Interviewer: The target is a ribosomal protein S18 acetylase RimI-like enzyme from Enterobacterales: MKIVMLNAATLPVYRDELARLLVEANSQGASAGFPHVMEQKQAEDSFHDLRPALSQNEVLLWIARDEQGVVGTVQLDLAGKTELSHQAEISTLLVCSRARRRGVGRKLMRVLENTAQDLRCTVLSSDMQSGSEAEAFYRSQGYRCIECRHDTSGYSRKKEVVYYKQLSLFSPASYPHF
The binder, a 76-residue minibinder, starts as: GRVIFREGFSEEEFMIARQALIELLEELLDEDDPPFTKRELKRMIEVLKEYNKEEFRQFIEHYEEPFEEYGIEIEQ

This is the structural model for those sequences.
Amino acid sequence: MKIVMLNAATLPVYRDELARLLVEANSQGASAGFPHVMEQKQAEDSFHDLRPALSQNEVLLWIARDEQGVVGTVQLDLAGKTELSHQAEISTLLVCSRARRRGVGRKLMRVLENTAQDLRCTVLSSDMQSGSEAEAFYRSQGYRCIECRHDTSGYSRKKEVVYYKQLSLFSPASYPHF
Amino acid sequence: GRVIFREGFSEEEFMIARQALIELLEELLDEDDPPFTKRELKRMIEVLKEYNKEEFRQFIEHYEEPFEEYGIEIEQ
């Protein structure tokens, strides 16, 4: 199994396989913000629309692939990263059902976090639905939950939570040894 | 190498290079242990047919290492 970063010219090669991951995840209730039924074309369009952001390095996208095809993906959104804010957002972490329990999600997160450190990101965050399977995975990767309070003045019910992780800012040589 | 692309290529030279890459990928569909899956190869062929010169350059730059084994080079 190999982890590969895509660009705007290579994304179309994998677009249909990426879309299949999203459709599968949506059918299992894992996707927040999508209709309860998602079609392949809808999912393909959502990935295809990333090409401008990929070209400008505003989003990074990885796939995990094996001999049978794409088994997972993850995105790192760098739009919130500035000289005053070193925060990036993790999104669209998907692992196909045939590759469950093979550590695909962990390997994707490792490559993403290493890249985020190289880019000098200090905080990684991810939004997800409360009660989703993603919560247990992110907790297993050392992410902490931020409690979202409900707005009692409106009709909206927020069921989203935010997970975050502080990345190290210092090289090992700069850290105190005890 | 079997396929050579240079940034200074004319549209005609680019189209020849693109077609040569497509033909190479079609040959790889019949190989016993290709560097890409048959699905990947078919998708690569499909997208390359629609690519302009800049898209083609970004495509081959991304896959340069595997393609070097099959004689594809980017030259300035």
All structures and binding effects discussed here come from computation; none has been measured in a laboratory.
Take the first step: Met44Gln with Val47Arg, both on the binder's helix 2. Do these changes hurt the binder's binding?

Designer: In the template, Met44 packs against target Val13 and Val47 against target Pro12. As for the pair, yes, it is predicted to hurt binding, by a large margin. The model finds no placement it trusts, so there are no new contacts to read. A likely reason is that two greasy side chains become polar or charged where the target offers greasy ones. The pair can't tell us which change matters more. The template stays as it is.

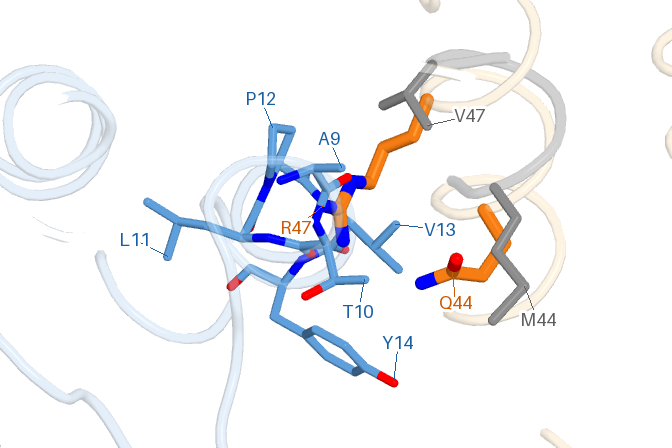
Met44Gln and Val47Arg laid onto the earlier design's pose, near target Pro12 and Val13, with old side chains gray, new ones orange and target residues blue. These views use one predicted model apiece and draw its polar contacts as dashes; the text follows the consensus of the predictions, so the two can differ.

Interviewer: Next, Arg39Asn on helix 2 and Pro66Arg on helix 3. Statement: this pair would impair recognition of the target. True?

Designer: Arg39 forms a salt bridge with target Asp16 and packs on Glu17, but sits near target Arg20, a like charge. Pro66 has no steady contact. The statement is not true: recognition is predicted to improve, plainly. Asn39 now hydrogen-bonds to Asp16 and Glu17, and Arg66 lies against target Arg65 despite the matching charge. Elsewhere, Glu40 loses a salt bridge with Arg65, and Tyr63 shifts its packing from Thr10 to Tyr14. Relief from the repulsion near Arg20 may contribute, but the two changes can't be separated. Both enter the template.

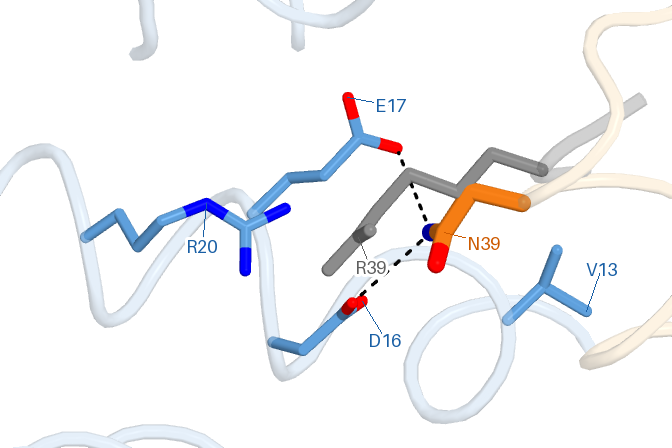
Arg39Asn beside target Asp16, Glu17 and Arg20.

Interviewer: On the new template, consider Arg43Glu plus Met44His. Is binding better after that, or not?

Designer: Arg43 hydrogen-bonds to the backbone of target Pro12 and packs on Val13, with target Arg15 close by. Met44 also packs on Val13. With both replaced, it's not better; it's predicted to be much worse. Again the model settles on no reliable pose. Glutamate reverses the charge in a neighborhood that includes target Asp16, which could repel it, though the histidine may share the blame. The template is kept.

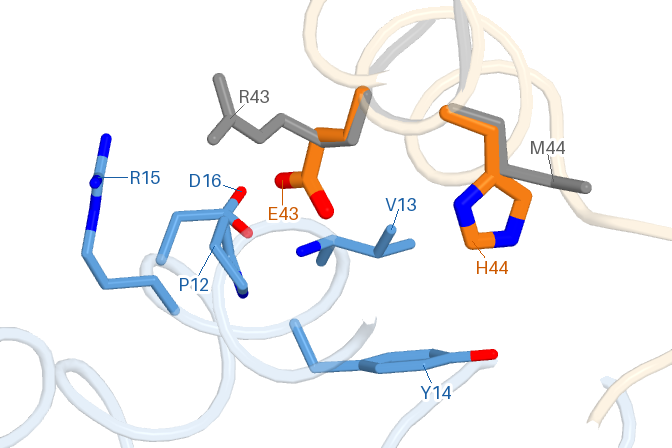
Arg43Glu and Met44His laid onto the earlier design's pose, near target Pro12, Val13, Arg15 and Asp16.

Interviewer: What about Val47Ala by itself? Could it boost the binder's avidity for the target?

Designer: Val47 packs on target Pro12. No, binding likely stays level in the prediction. Ala47 keeps only a marginal contact with Val13. Meanwhile Arg43 gives up its hydrogen bond to the Pro12 backbone, moves away from Arg15 and gains a salt bridge with Asp16. Those shifts may offset the smaller side chain's lost packing. With no gain, the template keeps valine.

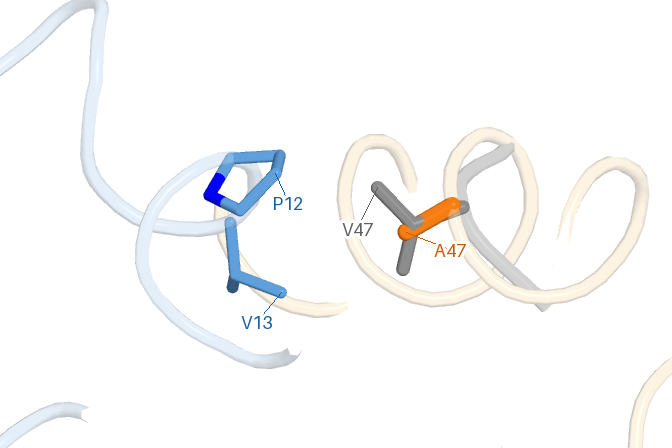
Val47Ala near target Pro12 and Val13.

Interviewer: Now Glu40Met on helix 2 with Glu55Gly on helix 3. Does this step hurt binding?

Designer: Glu40 hydrogen-bonds to target Tyr14 and packs on it, while Glu55 packs on target Ala9. Yes, the pair is predicted to hurt binding badly, and no dependable pose emerges. Methionine can't replace glutamate's charge or its hydrogen bond, and glycine has no side chain to pack with. Either loss could matter, so neither is singled out. The template doesn't move.

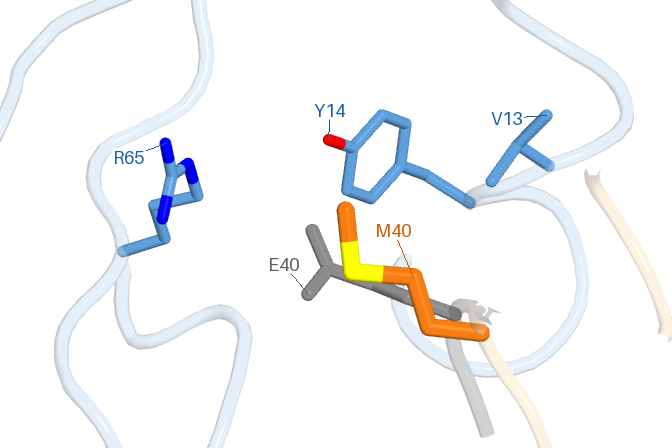
Glu40Met near target Val13, Tyr14 and Arg65.

Interviewer: His62Phe, on helix 3, would impair recognition of the target. True?

Designer: His62 packs on target Val4, Leu6 and Thr10, and hydrogen-bonds to the backbone of Met5. Not true; recognition is predicted to improve, again plainly. Phe62 gives up that hydrogen bond but keeps all three packing partners and adds Tyr14. The likely reason is that a greasier aromatic ring suits this largely nonpolar patch. This is a single change, so the predicted gain belongs to it, and the template now carries Phe62.

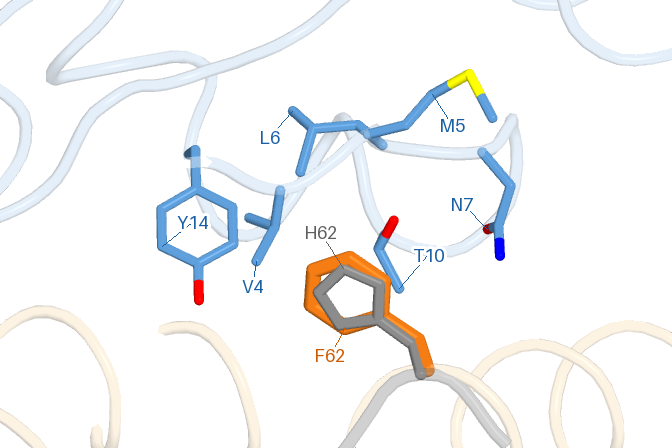
His62Phe near target Val4, Met5, Leu6, Thr10 and Tyr14.

Interviewer: Back to position 43, with Arg43Tyr alone. Is binding better, or not?

Designer: Arg43 still bonds to the Pro12 backbone and packs on Val13, with Arg15 nearby. Not better: the prediction is plainly worse. Tyr43 packs on Val13 and Asp16 but loses the bond to Pro12, and Asn39 trades its hydrogen bond with Asp16 for packing on Glu17. An uncharged ring seems a poor stand-in for arginine beside an acidic residue. Arginine stays in the template.

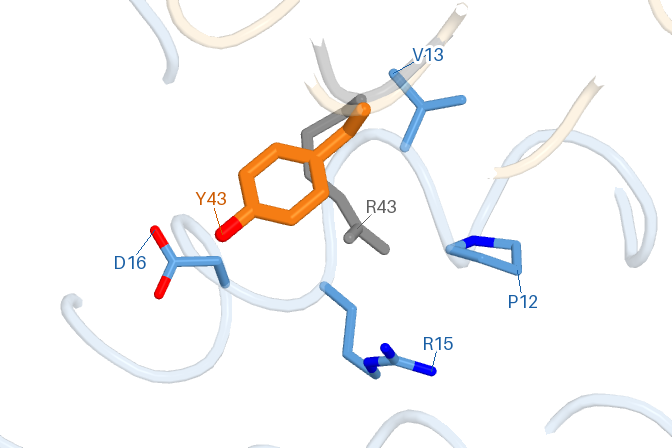
Arg43Tyr near target Pro12, Val13, Arg15 and Asp16.

Interviewer: Could Met44Leu together with Tyr63Glu boost the binder's hold on the target?

Designer: Met44 packs on target Val13; Tyr63 hydrogen-bonds to target Tyr14 and packs on it. No, the pair likely reduces binding, and the predicted drop is large. No pose is trustworthy enough to show new contacts. Leucine is still greasy, whereas glutamate swaps an aromatic ring for a charge, so the second change looks the more suspect. That is only an inference, since they were made together. The template is unchanged.

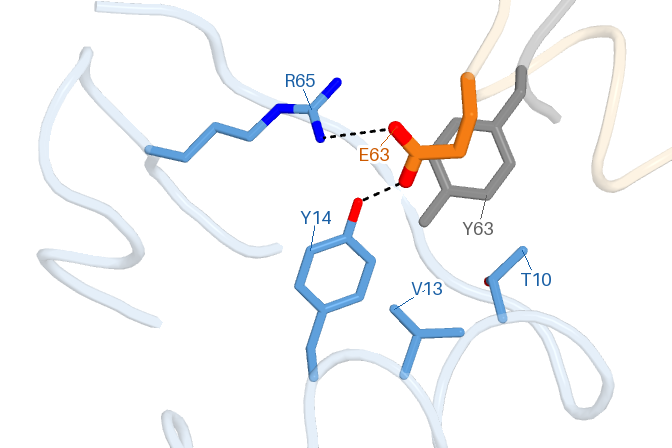
Tyr63Glu near target Thr10, Val13, Tyr14 and Arg65.

Interviewer: Then a gentler change at the same position, Tyr63Phe. Does it hurt binding?

Designer: This removes only the hydroxyl from a residue that bonds to and packs on Tyr14. No, binding is predicted to be essentially unchanged. Phe63 still packs on Tyr14 and adds Val13. The extra greasy contact may make up for the lost hydrogen bond, which suggests the ring matters more here than the hydroxyl. The template retains tyrosine.

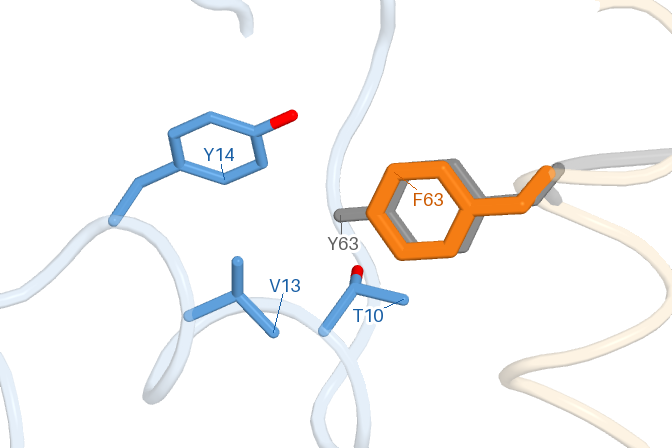
Tyr63Phe near target Thr10, Val13 and Tyr14.

Interviewer: Arg6Ser, in a binder loop, would impair recognition. True?

Designer: Arg6 has no steady contact with the target. Not true; recognition is predicted to hold steady. Ser6 makes no steady contact either, so losing a positive charge here seems to be of little consequence. The template keeps Arg6.

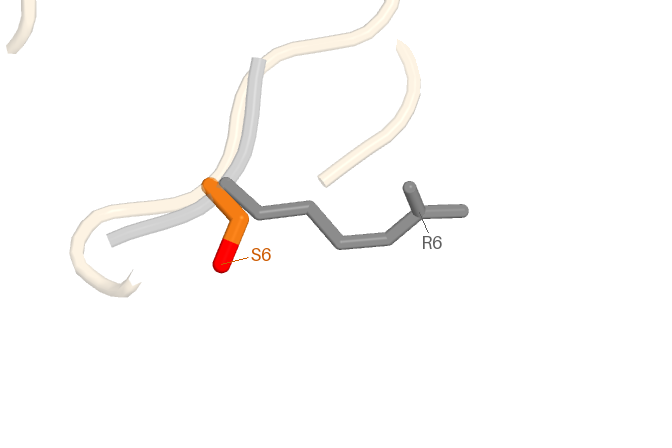
Arg6Ser in its loop, with no target residue close enough to be drawn.

Interviewer: Glu40Tyr, now without a companion. Is binding better after it, or not?

Designer: Glu40 bonds to and packs on target Tyr14. Not better; it's predicted to be far worse, with no pose the model stands behind. Tyrosine can still hydrogen-bond, but it is bulkier and lacks glutamate's negative charge, and either difference might explain the fall. Glutamate remains in the template.

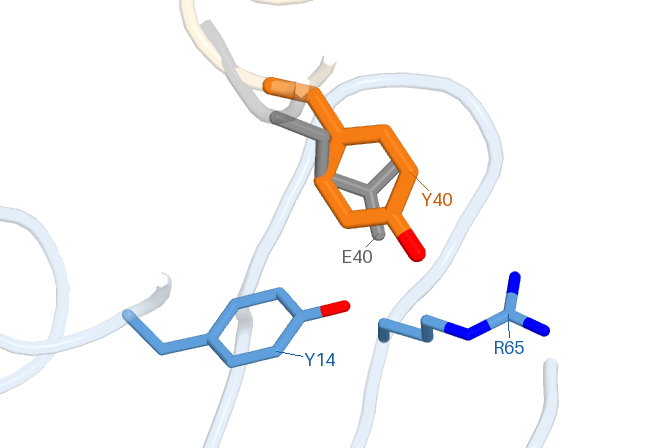
Glu40Tyr laid onto the earlier design's pose, near target Tyr14 and Arg65.

Interviewer: And Phe62Leu? Could that boost binding?

Designer: Phe62 packs on target Val4, Leu6, Thr10 and Tyr14. No, it likely reduces binding, and by a lot in the prediction. Leu62 holds on to Val4 and Thr10 only. Val47 also loses Val13, and Arg66 comes near target Lys2, a like charge. Glu40 gains a salt bridge with Arg65, but evidently that isn't enough. Leucine is greasy too, so the missing aromatic ring is the likely problem. Phenylalanine stays.

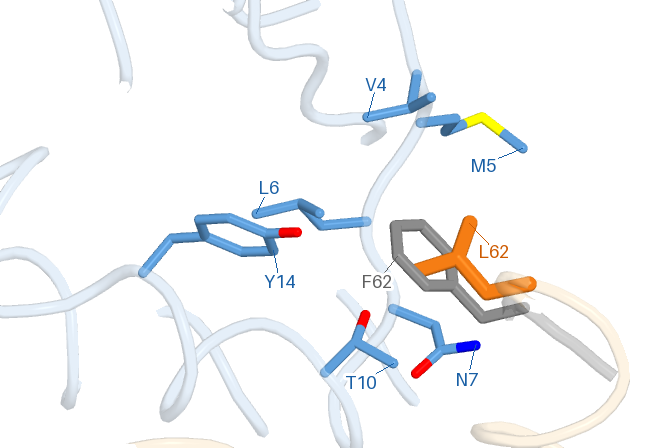
Phe62Leu near target Val4, Leu6, Thr10 and Tyr14.

Interviewer: Glu40Pro next. Does it hurt the binder's binding?

Designer: The same Tyr14 hydrogen bond and packing are at stake. Yes, the predicted harm is large, and the pose is again unreliable. Proline offers neither charge nor a side-chain hydrogen bond, and it tends to disrupt helices, so the binder's own shape may suffer as well. The template stands.

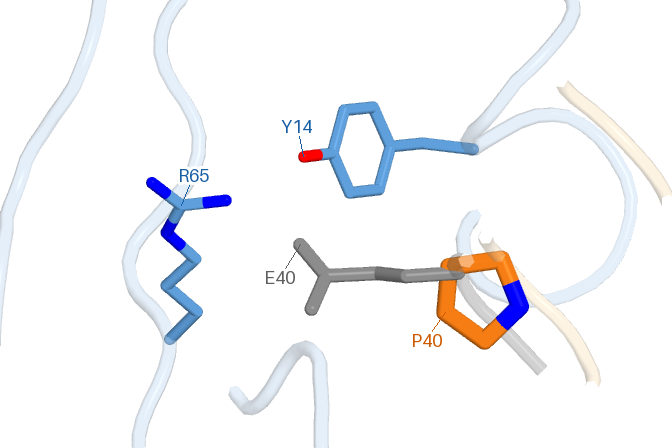
Glu40Pro near target Tyr14 and Arg65.

Interviewer: Statement: Phe14Leu on helix 1 plus Phe62Gln would impair recognition. True?

Designer: Phe14 has no steady target contact, while Phe62 has its four packing partners. True, recognition is predicted to be strongly impaired. Leu14 touches nothing steadily. Gln62 hydrogen-bonds to the Met5 backbone but packs only on Thr10. Tyr63 gains Thr10, while Val47 loses Val13 and both Glu55 and Gln58 lose Ala9. Swapping an aromatic ring for a polar chain probably costs packing, though a contribution from position 14 can't be excluded. The template is kept.

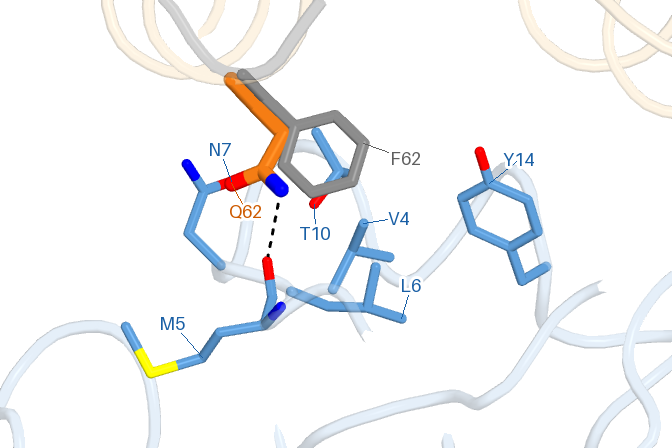
Phe62Gln near target Val4, Met5, Leu6, Thr10 and Tyr14.

Interviewer: Tyr51Leu, in a loop, with Glu55Pro on helix 3. Is binding better, or not?

Designer: Tyr51 hydrogen-bonds to the backbone of target Ala9 and packs on it; Glu55 packs there too. Not better; predicted binding is about the same. Leu51 has no steady contact, Pro55 only grazes Ala9, and Gln58 lets go of it. The contacts alone would suggest a loss, so they don't explain the level result. The template remains as it was.

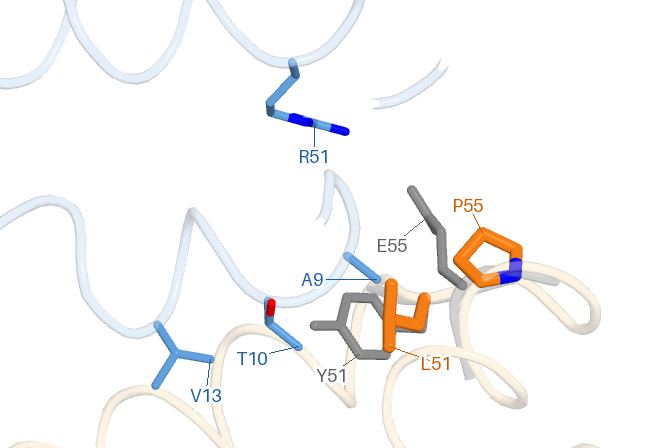
Tyr51Leu and Glu55Pro near target Ala9, Thr10 and Val13.

Interviewer: So which design comes out on top?

Designer: The one carrying Arg39Asn, Pro66Arg and His62Phe, predicted to bind far better than the starting design. Its sequence is: GRVIFREGFSEEEFMIARQALIELLEELLDEDDPPFTKNELKRMIEVLKEYNKEEFRQFIEFYEERFEEYGIEIEQ

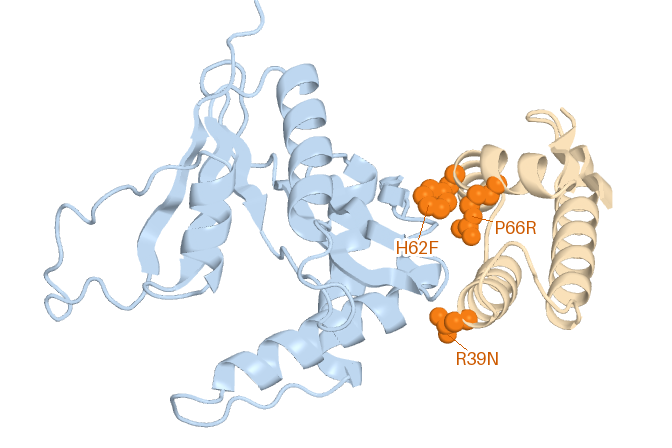
The whole complex, target pale blue and binder pale orange, with the side chains that differ from the start as orange spheres.

Interviewer: What does this target want from a binder?

Designer: The predictions favor two binder helices laid against the target's Val4 to Glu17 stretch, with Arg65 alongside. Position 62 wants an aromatic, greasy ring: phenylalanine beats histidine and leucine, and glutamine also fares badly, though alongside another change. Position 40 wants glutamate; tyrosine and proline each fail alone, and methionine fails in a pair.

Position 43 favors arginine over tyrosine, and glutamate looks risky. Position 63 tolerates tyrosine or phenylalanine, so keep a ring there and be wary of a charge. At 44, keep methionine for now: glutamine, histidine and leucine all appear in failed pairs, so its own role is unproven. Position 47 accepts valine or alanine, while arginine is doubtful.

Asparagine at 39 and arginine at 66 work as a pair, with the credit unassigned. The contacts of 51 and 55 with Ala9 seem dispensable, at least for the leucine and proline tried together. Finally, don't chase salt bridges for their own sake: new ones appear with Val47Ala and Phe62Leu, and neither change is predicted to improve binding.